Substitutions in a minibinder against a Spartinivicinus STAS/SEC14 protein

The target is a STAS/SEC14 domain-containing protein from Spartinivicinus.

Target sequence: MLEIFPLISDKIIAIEVDGKIEKIDVDRLIKIIDDKLKHHSQLNIFVEMKNFSGIALDALIEELKFALSHFKKFGKKAIVSDKAWIEKAVVISDKLFPSIEVQSFAPEEREKAIEWLAE

Starting binder sequence: MPTLEELLERFRREFRSEAPGASPLERARIAQEVADEIAEEAREKAGPEDDELLDEFRFRAYLYAYKQILFPDQ

A model of the two together, with the target as the first chain:
Amino acid sequence: MLEIFPLISDKIIAIEVDGKIEKIDVDRLIKIIDDKLKHHSQLNIFVEMKNFSGIALDALIEELKFALSHFKKFGKKAIVSDKAWIEKAVVISDKLFPSIEVQSFAPEEREKAIEWLAE
Amino acid sequence: MPTLEELLERFRREFRSEAPGASPLERARIAQEVADEIAEEAREKAGPEDDELLDEFRFRAYLYAYKQILFPDQ
């Protein structure tokens, strides 16, 4: 499941991932991003990764179609997680869209992540 | 319970046996199906302590499927 929550900055999309990502999660996220892009030329992403149990195939396809047409609209992505493997996963993920700056943060660094996205 | 590297090696082997001739989207679908099968079999033998290992495996398979669509010649 993917939840969207507010942060102080209107240019930061904040999401929490806990479990499996379904197509309805992706559809809601895309709608929010499209609405924010009416008022901003670039957005940043804040992700709290609690658990990742996979992504439905139709959700993956929809997310990939969106990413291919919009990847230049994103500058920075911060991933907050207590999972040791997430740092390695970030290195792999960063190669998929080189124009997007990606960093991982520990849970106690959550405020540092938000400050980095506001730079 | 298999290690992460054993799960990934099995995933790569089974994907290679099923993927020849497939389009990039079909390769992504095959990758997810192979990963799901492997994870379900491993889950039958796993305890709660293996949750993080299986989550990492699924994410690595997700990235592999993502790569198959973005960089089909790789």
């Amino acid at each position: 499941m993917l939840e969207i929550f507010p942060l102080i900055s209107d240019k930061i999309i904040a999401i929490e991932v806990d479990g499996k990502i379904e197509k309805i999660d992706v559809d809601r996220l895309i709608k929010i991003i499209d609405d924010k892009l009416k008022h901003h030329s670039q957005l940043n992403i804040f992700v709290e990764m609690k658990n990742f149990s996979g992504i439905a195939l139709d959700a993956l396809i929809e997310e990939l179609k969106f990413a291919l047409s919009h990847f230049k609209k994103f500058g920075k992505k911060a991933i907050v997680s207590d999972k040791a493997w997430i740092e390695k996963a970030v290195v792999i993920s960063d190669k998929l869209f080189p124009s997007i700056e990606v960093q991982s943060f520990a849970p106690e660094e959550r405020e540092k992540a938000i400050e980095w996205l506001a730079e | 319970m298999p290690t992460l590297e054993e799960l990934l090696e099995r995933f790569r082997r089974e994907f290679r046996s099923e993927a020849p001739g497939a389009s990039p989207l079909e390769r992504a679908r095959i990758a997810q199906e192979v990963a799901d099968e492997i994870a379900e079999e491993a889950r039958e033998k796993a305890g709660p302590e293996d949750d993080e290992l299986l989550d990492e495996f699924r994410f690595r398979a997700y990235l592999y499927a993502y790569k198959q669509i973005l960089f089909p010649d790789q």

Every structure and binding outcome here is a computed prediction, and none comes from an assay.

Trial 1. Problem: Does Y66K push the binder's predicted affinity up or down? Solution: Up. In the binder's third helix, Tyr66 lies against the target's Leu60, Leu64, Leu96 and Phe97 and hydrogen-bonds to its Glu63. Lysine still touches Leu64 and forms a salt bridge with Glu63. The charge pairing probably outweighs the loss of the ring. This variant becomes the baseline.

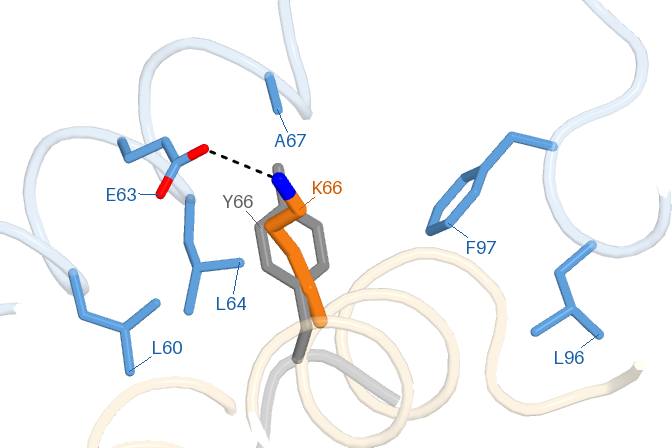
Y66K with target Leu60, Glu63, Leu64, Leu96 and Phe97, showing the old side chain in gray, the new one in orange and the target's residues in blue. In every panel, a dashed line is a polar contact in that particular model; the discussion ignores those that don't recur across predictions.

Trial 2. Problem: Would the D36E variant be expected to bind better or worse than the baseline? Solution: Neither; about the same. Position 36, in the binder's second helix, makes no lasting contact with the target as either acid. Binder Leu63 newly touches target Ala89, to no evident benefit. The baseline keeps Asp36.

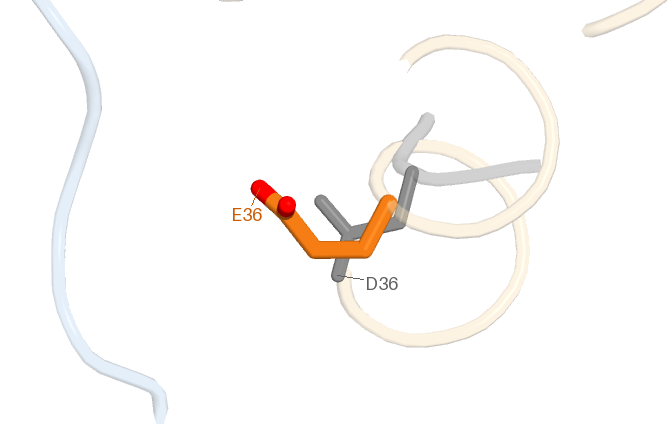
D36E, with no target residue near enough to draw.

Trial 3. Problem: Is the modelled effect of Y62F on affinity positive, negative or null? Solution: Strongly negative. Tyr62, in the binder's third helix, rests its ring against the target's Phe52, Ile55 and Leu60 and hydrogen-bonds to Glu63. Phenylalanine lacks only the hydroxyl, yet the variant cannot be placed reliably on the target. This suggests that the hydrogen bond helps anchor the binder. Tyr62 stays.

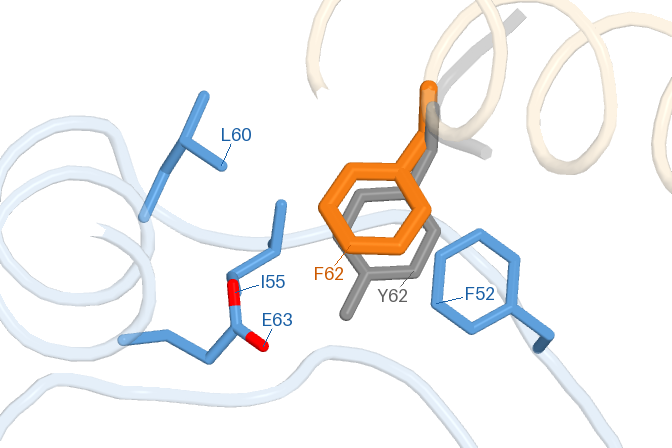
Y62F with target Phe52, Ile55, Leu60 and Glu63.

Trial 4. Problem: Do F11L, D55E and F71R together weaken or strengthen the binder's predicted grip? Solution: They strengthen it. Asp55, in the binder's third helix, only grazes the target's Phe52 and Trp85. The longer glutamate lies against both, hydrogen-bonds to the Phe52 backbone and forms a salt bridge with target Lys83. In the binder's tail, Arg71 hydrogen-bonds to the backbone of target Lys95, where Phe71 had no stable contact. Position 11, in the first helix, stays out of the interface. The credit cannot be divided, and all three enter the baseline.

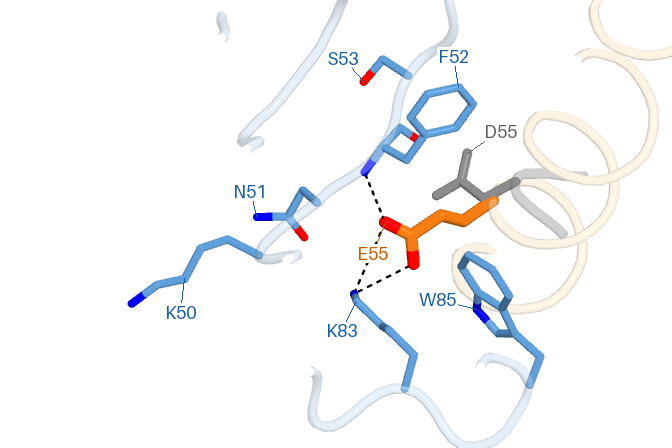
D55E with target residues including Phe52, Lys83 and Trp85.

Trial 5. Problem: Is the combination of Q32R, Y62W and K66Y expected to enhance or reduce affinity? Solution: It is expected to reduce it. Arg32, in the binder's second helix, preserves glutamine's hydrogen bond to the backbone of target Ile55. Trp62 reaches target Ile21 but loses the hydrogen bond to Glu63, while Tyr66 replaces the salt bridge to that glutamate with a hydrogen bond. Poorer pairing with Glu63 is a plausible cause, though no substitution is isolated. The baseline stands.

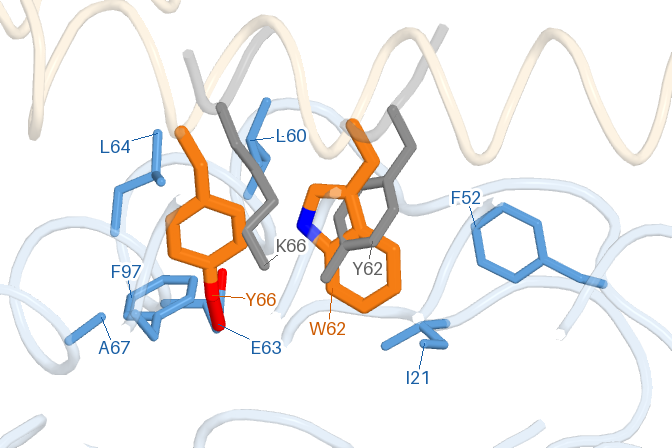
K66Y and Y62W with target residues including Ile21, Phe52, Glu63 and Leu64.

Trial 6. Problem: Is the binder predicted to bind better with E56W? Solution: No, about the same. Glu56, in the binder's third helix, touches target Trp85 and forms a salt bridge with Lys88. Tryptophan gives up the bridge and spreads over the target's Trp85, Lys88, Ala89 and Ile92, while binder Phe59 loses touch with target Met49. Gains and losses appear to cancel, and Glu56 stays.

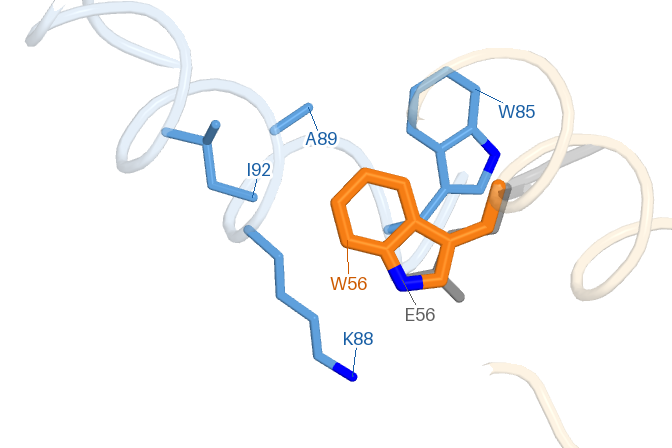
E56W with target Trp85, Lys88, Ala89 and Ile92.

Trial 7. Problem: Which way does A28Y move the computed affinity? Solution: Sharply down. Ala28, in the binder's second helix, just brushes the target's Leu57 and Leu60. Tyrosine makes contact with Leu60, but binder Gln32 loses that same partner and binder Leu70 parts from target Leu64. The ring may be too bulky for the gap between the helices. Ala28 is retained.

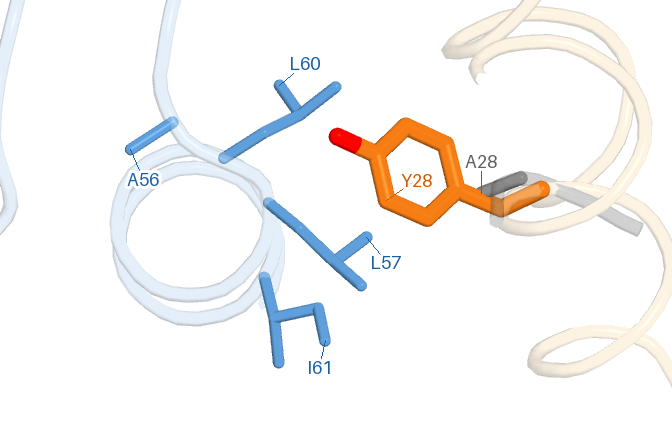
A28Y with target Ala56, Leu57, Leu60 and Ile61.

Trial 8. Problem: Would the Y62R variant be predicted to bind better or worse than the baseline? Solution: Far worse. Arginine could in principle pair with target Glu63, but no dependable binding arrangement emerges. It probably cannot replace the tyrosine ring against the target's nonpolar Phe52, Ile55 and Leu60. With trial 3, this suggests that the site needs both ring and hydroxyl. The baseline is unchanged.

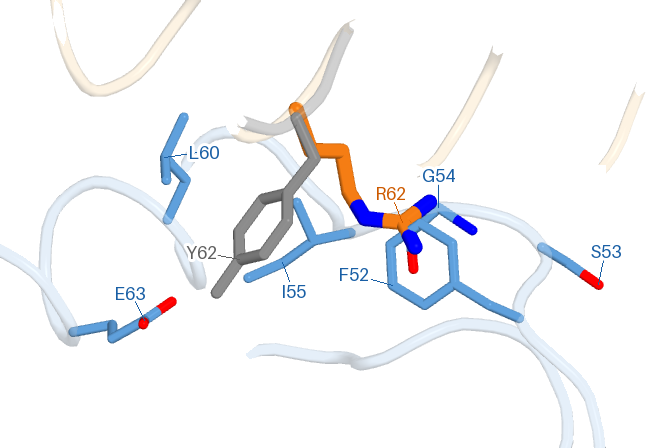
Y62R, laid onto the earlier design's pose, with target residues including Phe52, Ile55, Leu60 and Glu63.

Trial 9. Problem: Is the predicted effect of E52M, E55G and K66F positive, negative or null? Solution: Negative. All three lie in the binder's third helix. Met52 still touches target Trp85 but lacks glutamate's hydrogen bond to the Ala84 backbone. Gly55 forfeits the bonds to target Phe52 and Lys83. Phe66 meets the target's Glu63, Leu64 and Phe97 but cannot form a salt bridge. Each removes polar bonding, so any could contribute, and none is kept.

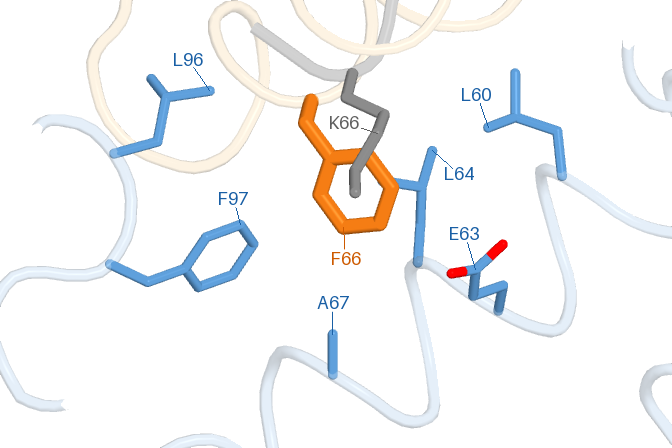
K66F with target residues including Glu63, Leu64 and Phe97.

Trial 10. Problem: Does E55W weaken or strengthen the modelled hold on the target? Solution: It weakens it greatly. Tryptophan touches a broad patch of the target, comprising Lys50, Asn51, Phe52, Lys83 and Trp85, but loses glutamate's backbone hydrogen bond and salt bridge. Binder Glu52 also loses its bond to target Ala84. Added surface apparently cannot replace well-placed polar bonds here, so Glu55 stays.

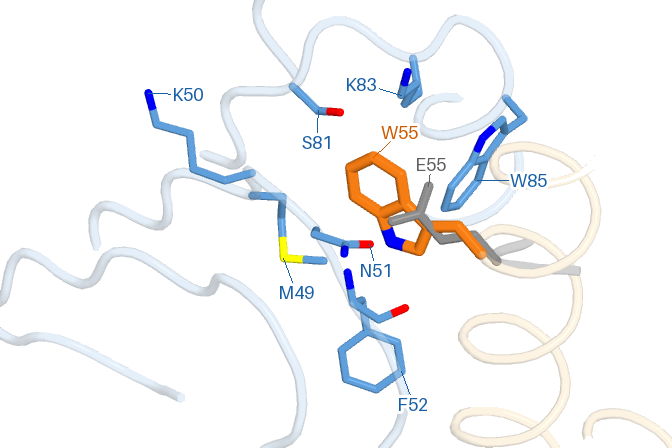
E55W with target residues including Lys50, Asn51, Phe52, Lys83 and Trp85.

Trial 11. Problem: Are L11F, F59E and R71E expected to be affinity-enhancing or affinity-reducing? Solution: Strongly reducing, and the variant's position on the target is uncertain. In the baseline, Phe59 of the binder's third helix nestles among the target's Met49, Phe52, Trp85 and Ala89, where burying a charge would probably be costly. However, R71E also removes the arginine that bonds to target Lys95, and L11F could affect the binder's own fold. The blame cannot be assigned, and the baseline stands.

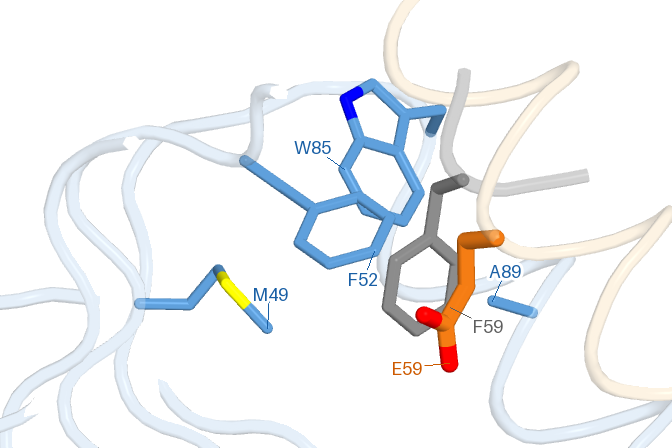
F59E with target Met49, Phe52, Trp85 and Ala89.

Trial 12. Problem: Does R29F give better computed binding? Solution: No, worse. Arg29, in the binder's second helix, leans on target Leu57, and phenylalanine does the same. The contacts do not explain the decline. Arg29 remains.

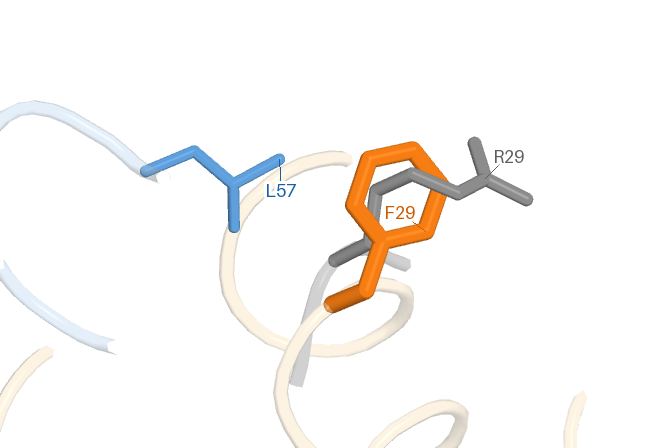
R29F with target Leu57.

Trial 13. Problem: Do L25E, E55D and K66Y push predicted affinity up or down? Solution: Far down. Glu25, in the binder's second helix, brings a charge to nonpolar target Ile61, where leucine sat. The shorter Asp55 loses the bonds to target Phe52 and Lys83, and Tyr66 gives up the salt bridge with target Glu63. Binder Gln32 and Glu52 also lose their hydrogen bonds to the target's backbone. The cost may well be shared, and none of the substitutions goes forward.

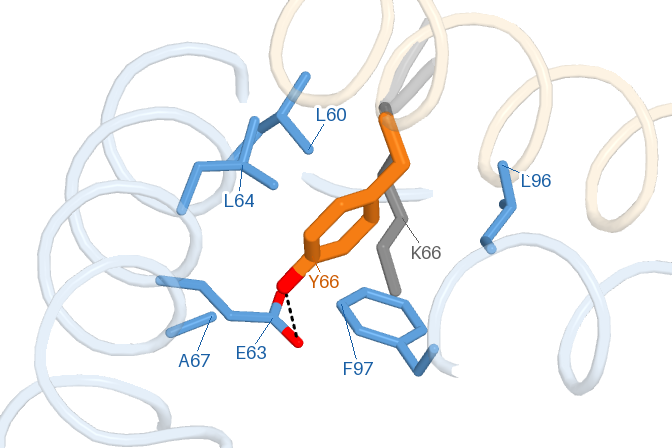
K66Y with target residues including Glu63, Leu64 and Phe97.

Trial 14. Problem: With L25Y, F59K and K66Y, would the binder be expected to bind better or worse than the baseline? Solution: Much worse, with no trustworthy placement on the target. The variant enlarges the residue facing target Ile61, swaps the ring between target Phe52 and Trp85 for a charge, and removes the lysine paired with target Glu63. As in trial 11, a charge at binder position 59 is a suspect, but it is not tested alone. The baseline holds.

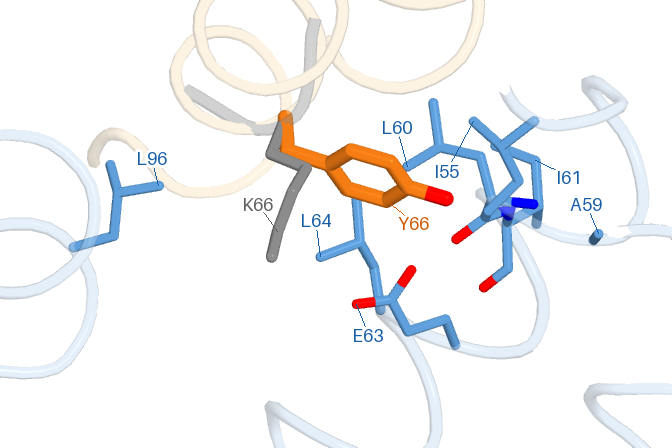
K66Y, laid onto the earlier design's pose, with target residues including Leu60, Glu63, Leu64 and Leu96.

Trial 15. Problem: Is the computed effect of L70F on affinity positive, negative or null? Solution: Strongly positive. Leu70, at the end of the binder's third helix, touches the target's Leu64, Leu68, Leu96 and Phe97, whereas phenylalanine concentrates on Leu68 and Phe97. The second helix also resettles: binder Leu25 moves to target Lys65, binder Arg29 moves to target Ile61, and binder Gln32 touches target Ile55 without its former hydrogen bond. A ring may fit this hydrophobic patch more snugly, though the contacts alone do not account for so large a gain. This variant is the new baseline.

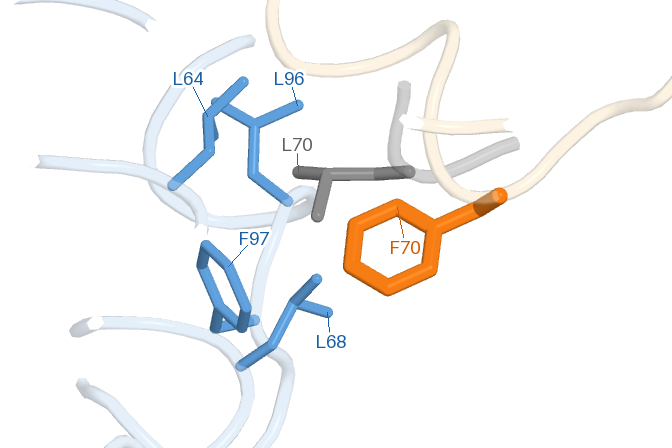
L70F with target Leu64, Leu68, Leu96 and Phe97.

Trial 16. Problem: Do Q32L, K66R and K67Y loosen or tighten the predicted grip? Solution: They loosen it greatly. Binder Leu32 keeps glutamine's contacts with target Ile55 and Leu57 but not Leu60. Arg66 retains the salt bridge to target Glu63, and neighbouring Tyr67 touches target Leu96 as lysine did. Binder Leu25 and Arg29 slip back to their earlier partners. These modest changes leave the size of the loss unexplained, and the baseline stays.

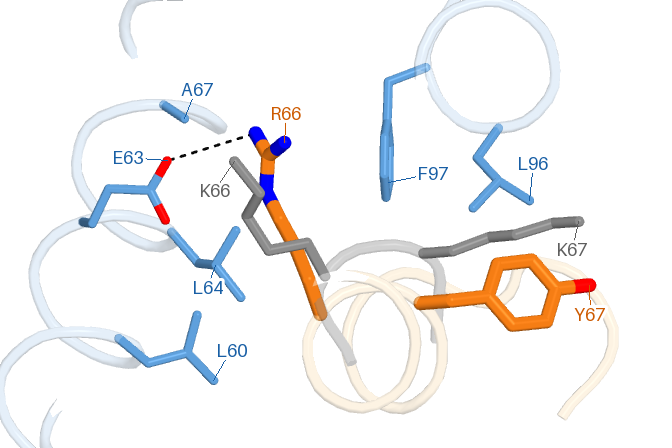
K66R and K67Y with target residues including Glu63, Leu64, Leu96 and Phe97.

Trial 17. Problem: Is the combination of R29Y, F59I and F70Y expected to enhance or reduce affinity? Solution: It is expected to reduce it steeply. Binder Tyr29 adds a contact with target Leu57, but the smaller Ile59 no longer reaches target Met49 or Ala89. Tyr70 brings a hydroxyl to a hydrophobic patch and loses target Leu68, while binder Lys66 parts from target Leu60 and Leu96. Looser nonpolar packing may be responsible, though no single substitution can be blamed. None is kept.

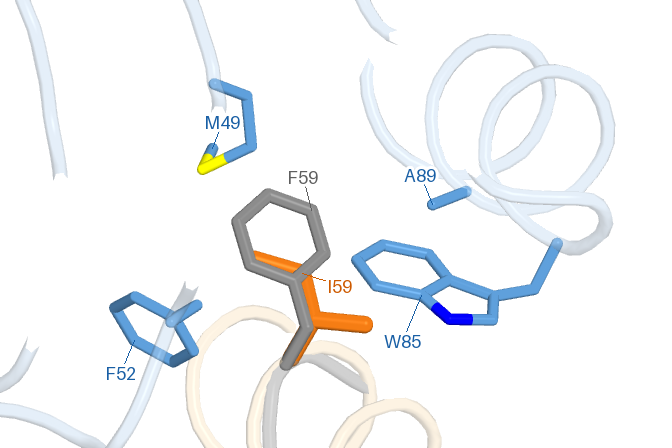
F59I with target Met49, Phe52, Trp85 and Ala89.

Trial 18. Problem: Is binding predicted to be better with Y62A? Solution: No, far worse. Alanine only skims the target's Phe52 and Ile55 and reaches neither Leu60 nor Glu63. The salt bridge from binder Glu56 to target Lys88 also disappears. This again suggests that the tyrosine anchors the interface through both its ring and its hydroxyl, and it stays.

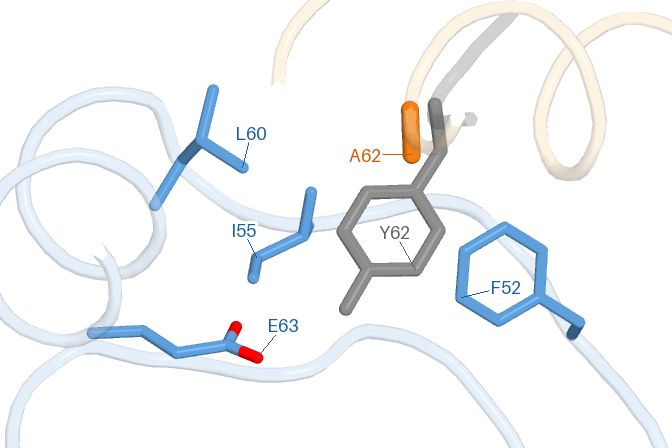
Y62A with target Phe52, Ile55, Leu60 and Glu63.

Trial 19. Problem: Does L25A push the modelled affinity up or down? Solution: Steeply down. Binder Leu25 lies against the target's Leu64 and Lys65, and alanine keeps no lasting contact. Binder Gln32 also loses target Ile55, and binder Leu63 loses target Ala89. Leucine's nonpolar reach probably helps seat the second helix. The baseline keeps it.

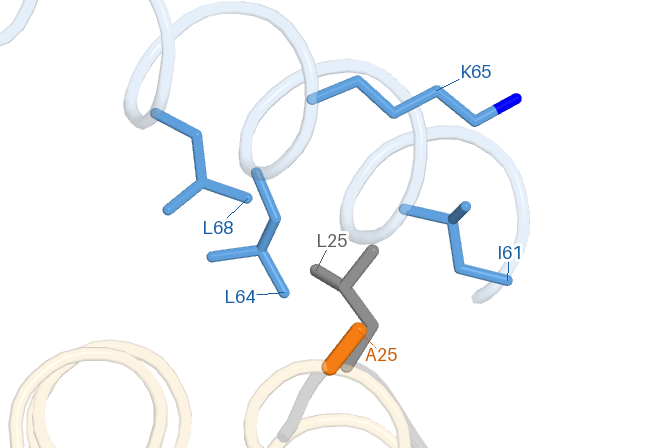
L25A with target Ile61, Leu64, Lys65 and Leu68.

The best design overall comes from trial 15 and carries F11L, D55E, Y66K, L70F and F71R. It is predicted to bind far better than the starting binder, with a confidently modelled interface.

Final binder sequence: MPTLEELLERLRREFRSEAPGASPLERARIAQEVADEIAEEAREKAGPEDDELLEEFRFRAYLYAKKQIFRPDQ

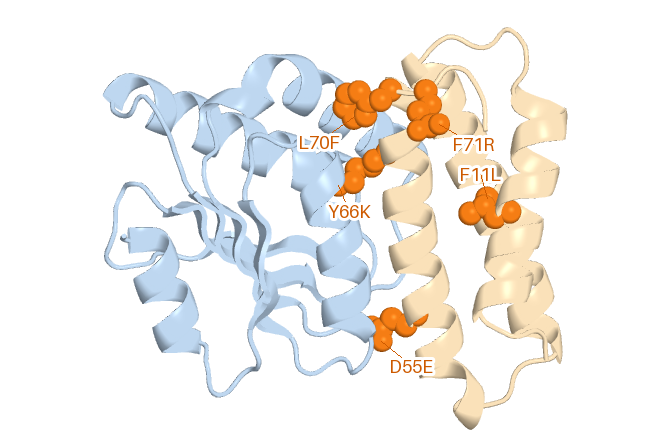
The final complex, with the target in pale blue, the binder in pale orange and the side chains that differ from the start as orange spheres.

The predictions favor a binder whose third helix covers the target's hydrophobic surface and pairs with the charges along it. They favor tyrosine at binder position 62 and lysine at 66, both engaging target Glu63, and glutamate at 55, reaching target Lys83 and the Phe52 backbone. Phenylalanine suits position 70, against target Leu68 and Phe97. It also appears to suit position 59, among target Met49, Phe52, Trp85 and Ala89, although that position changes only alongside others. In the binder's second helix, they favor leucine at 25, a small residue at 28 and arginine over phenylalanine at 29. Positions 36 and 56 tolerate the substitutions tried.

The predictions argue against replacing binder Tyr62, even with phenylalanine, against trimming Leu25 to alanine, and against bulky rings at 28 or 55. Less directly, they discourage a charge at 59 or a return to an aromatic residue at 66. Touching more of this target is not enough in itself: the favored side chains match the shape and polarity of their sites.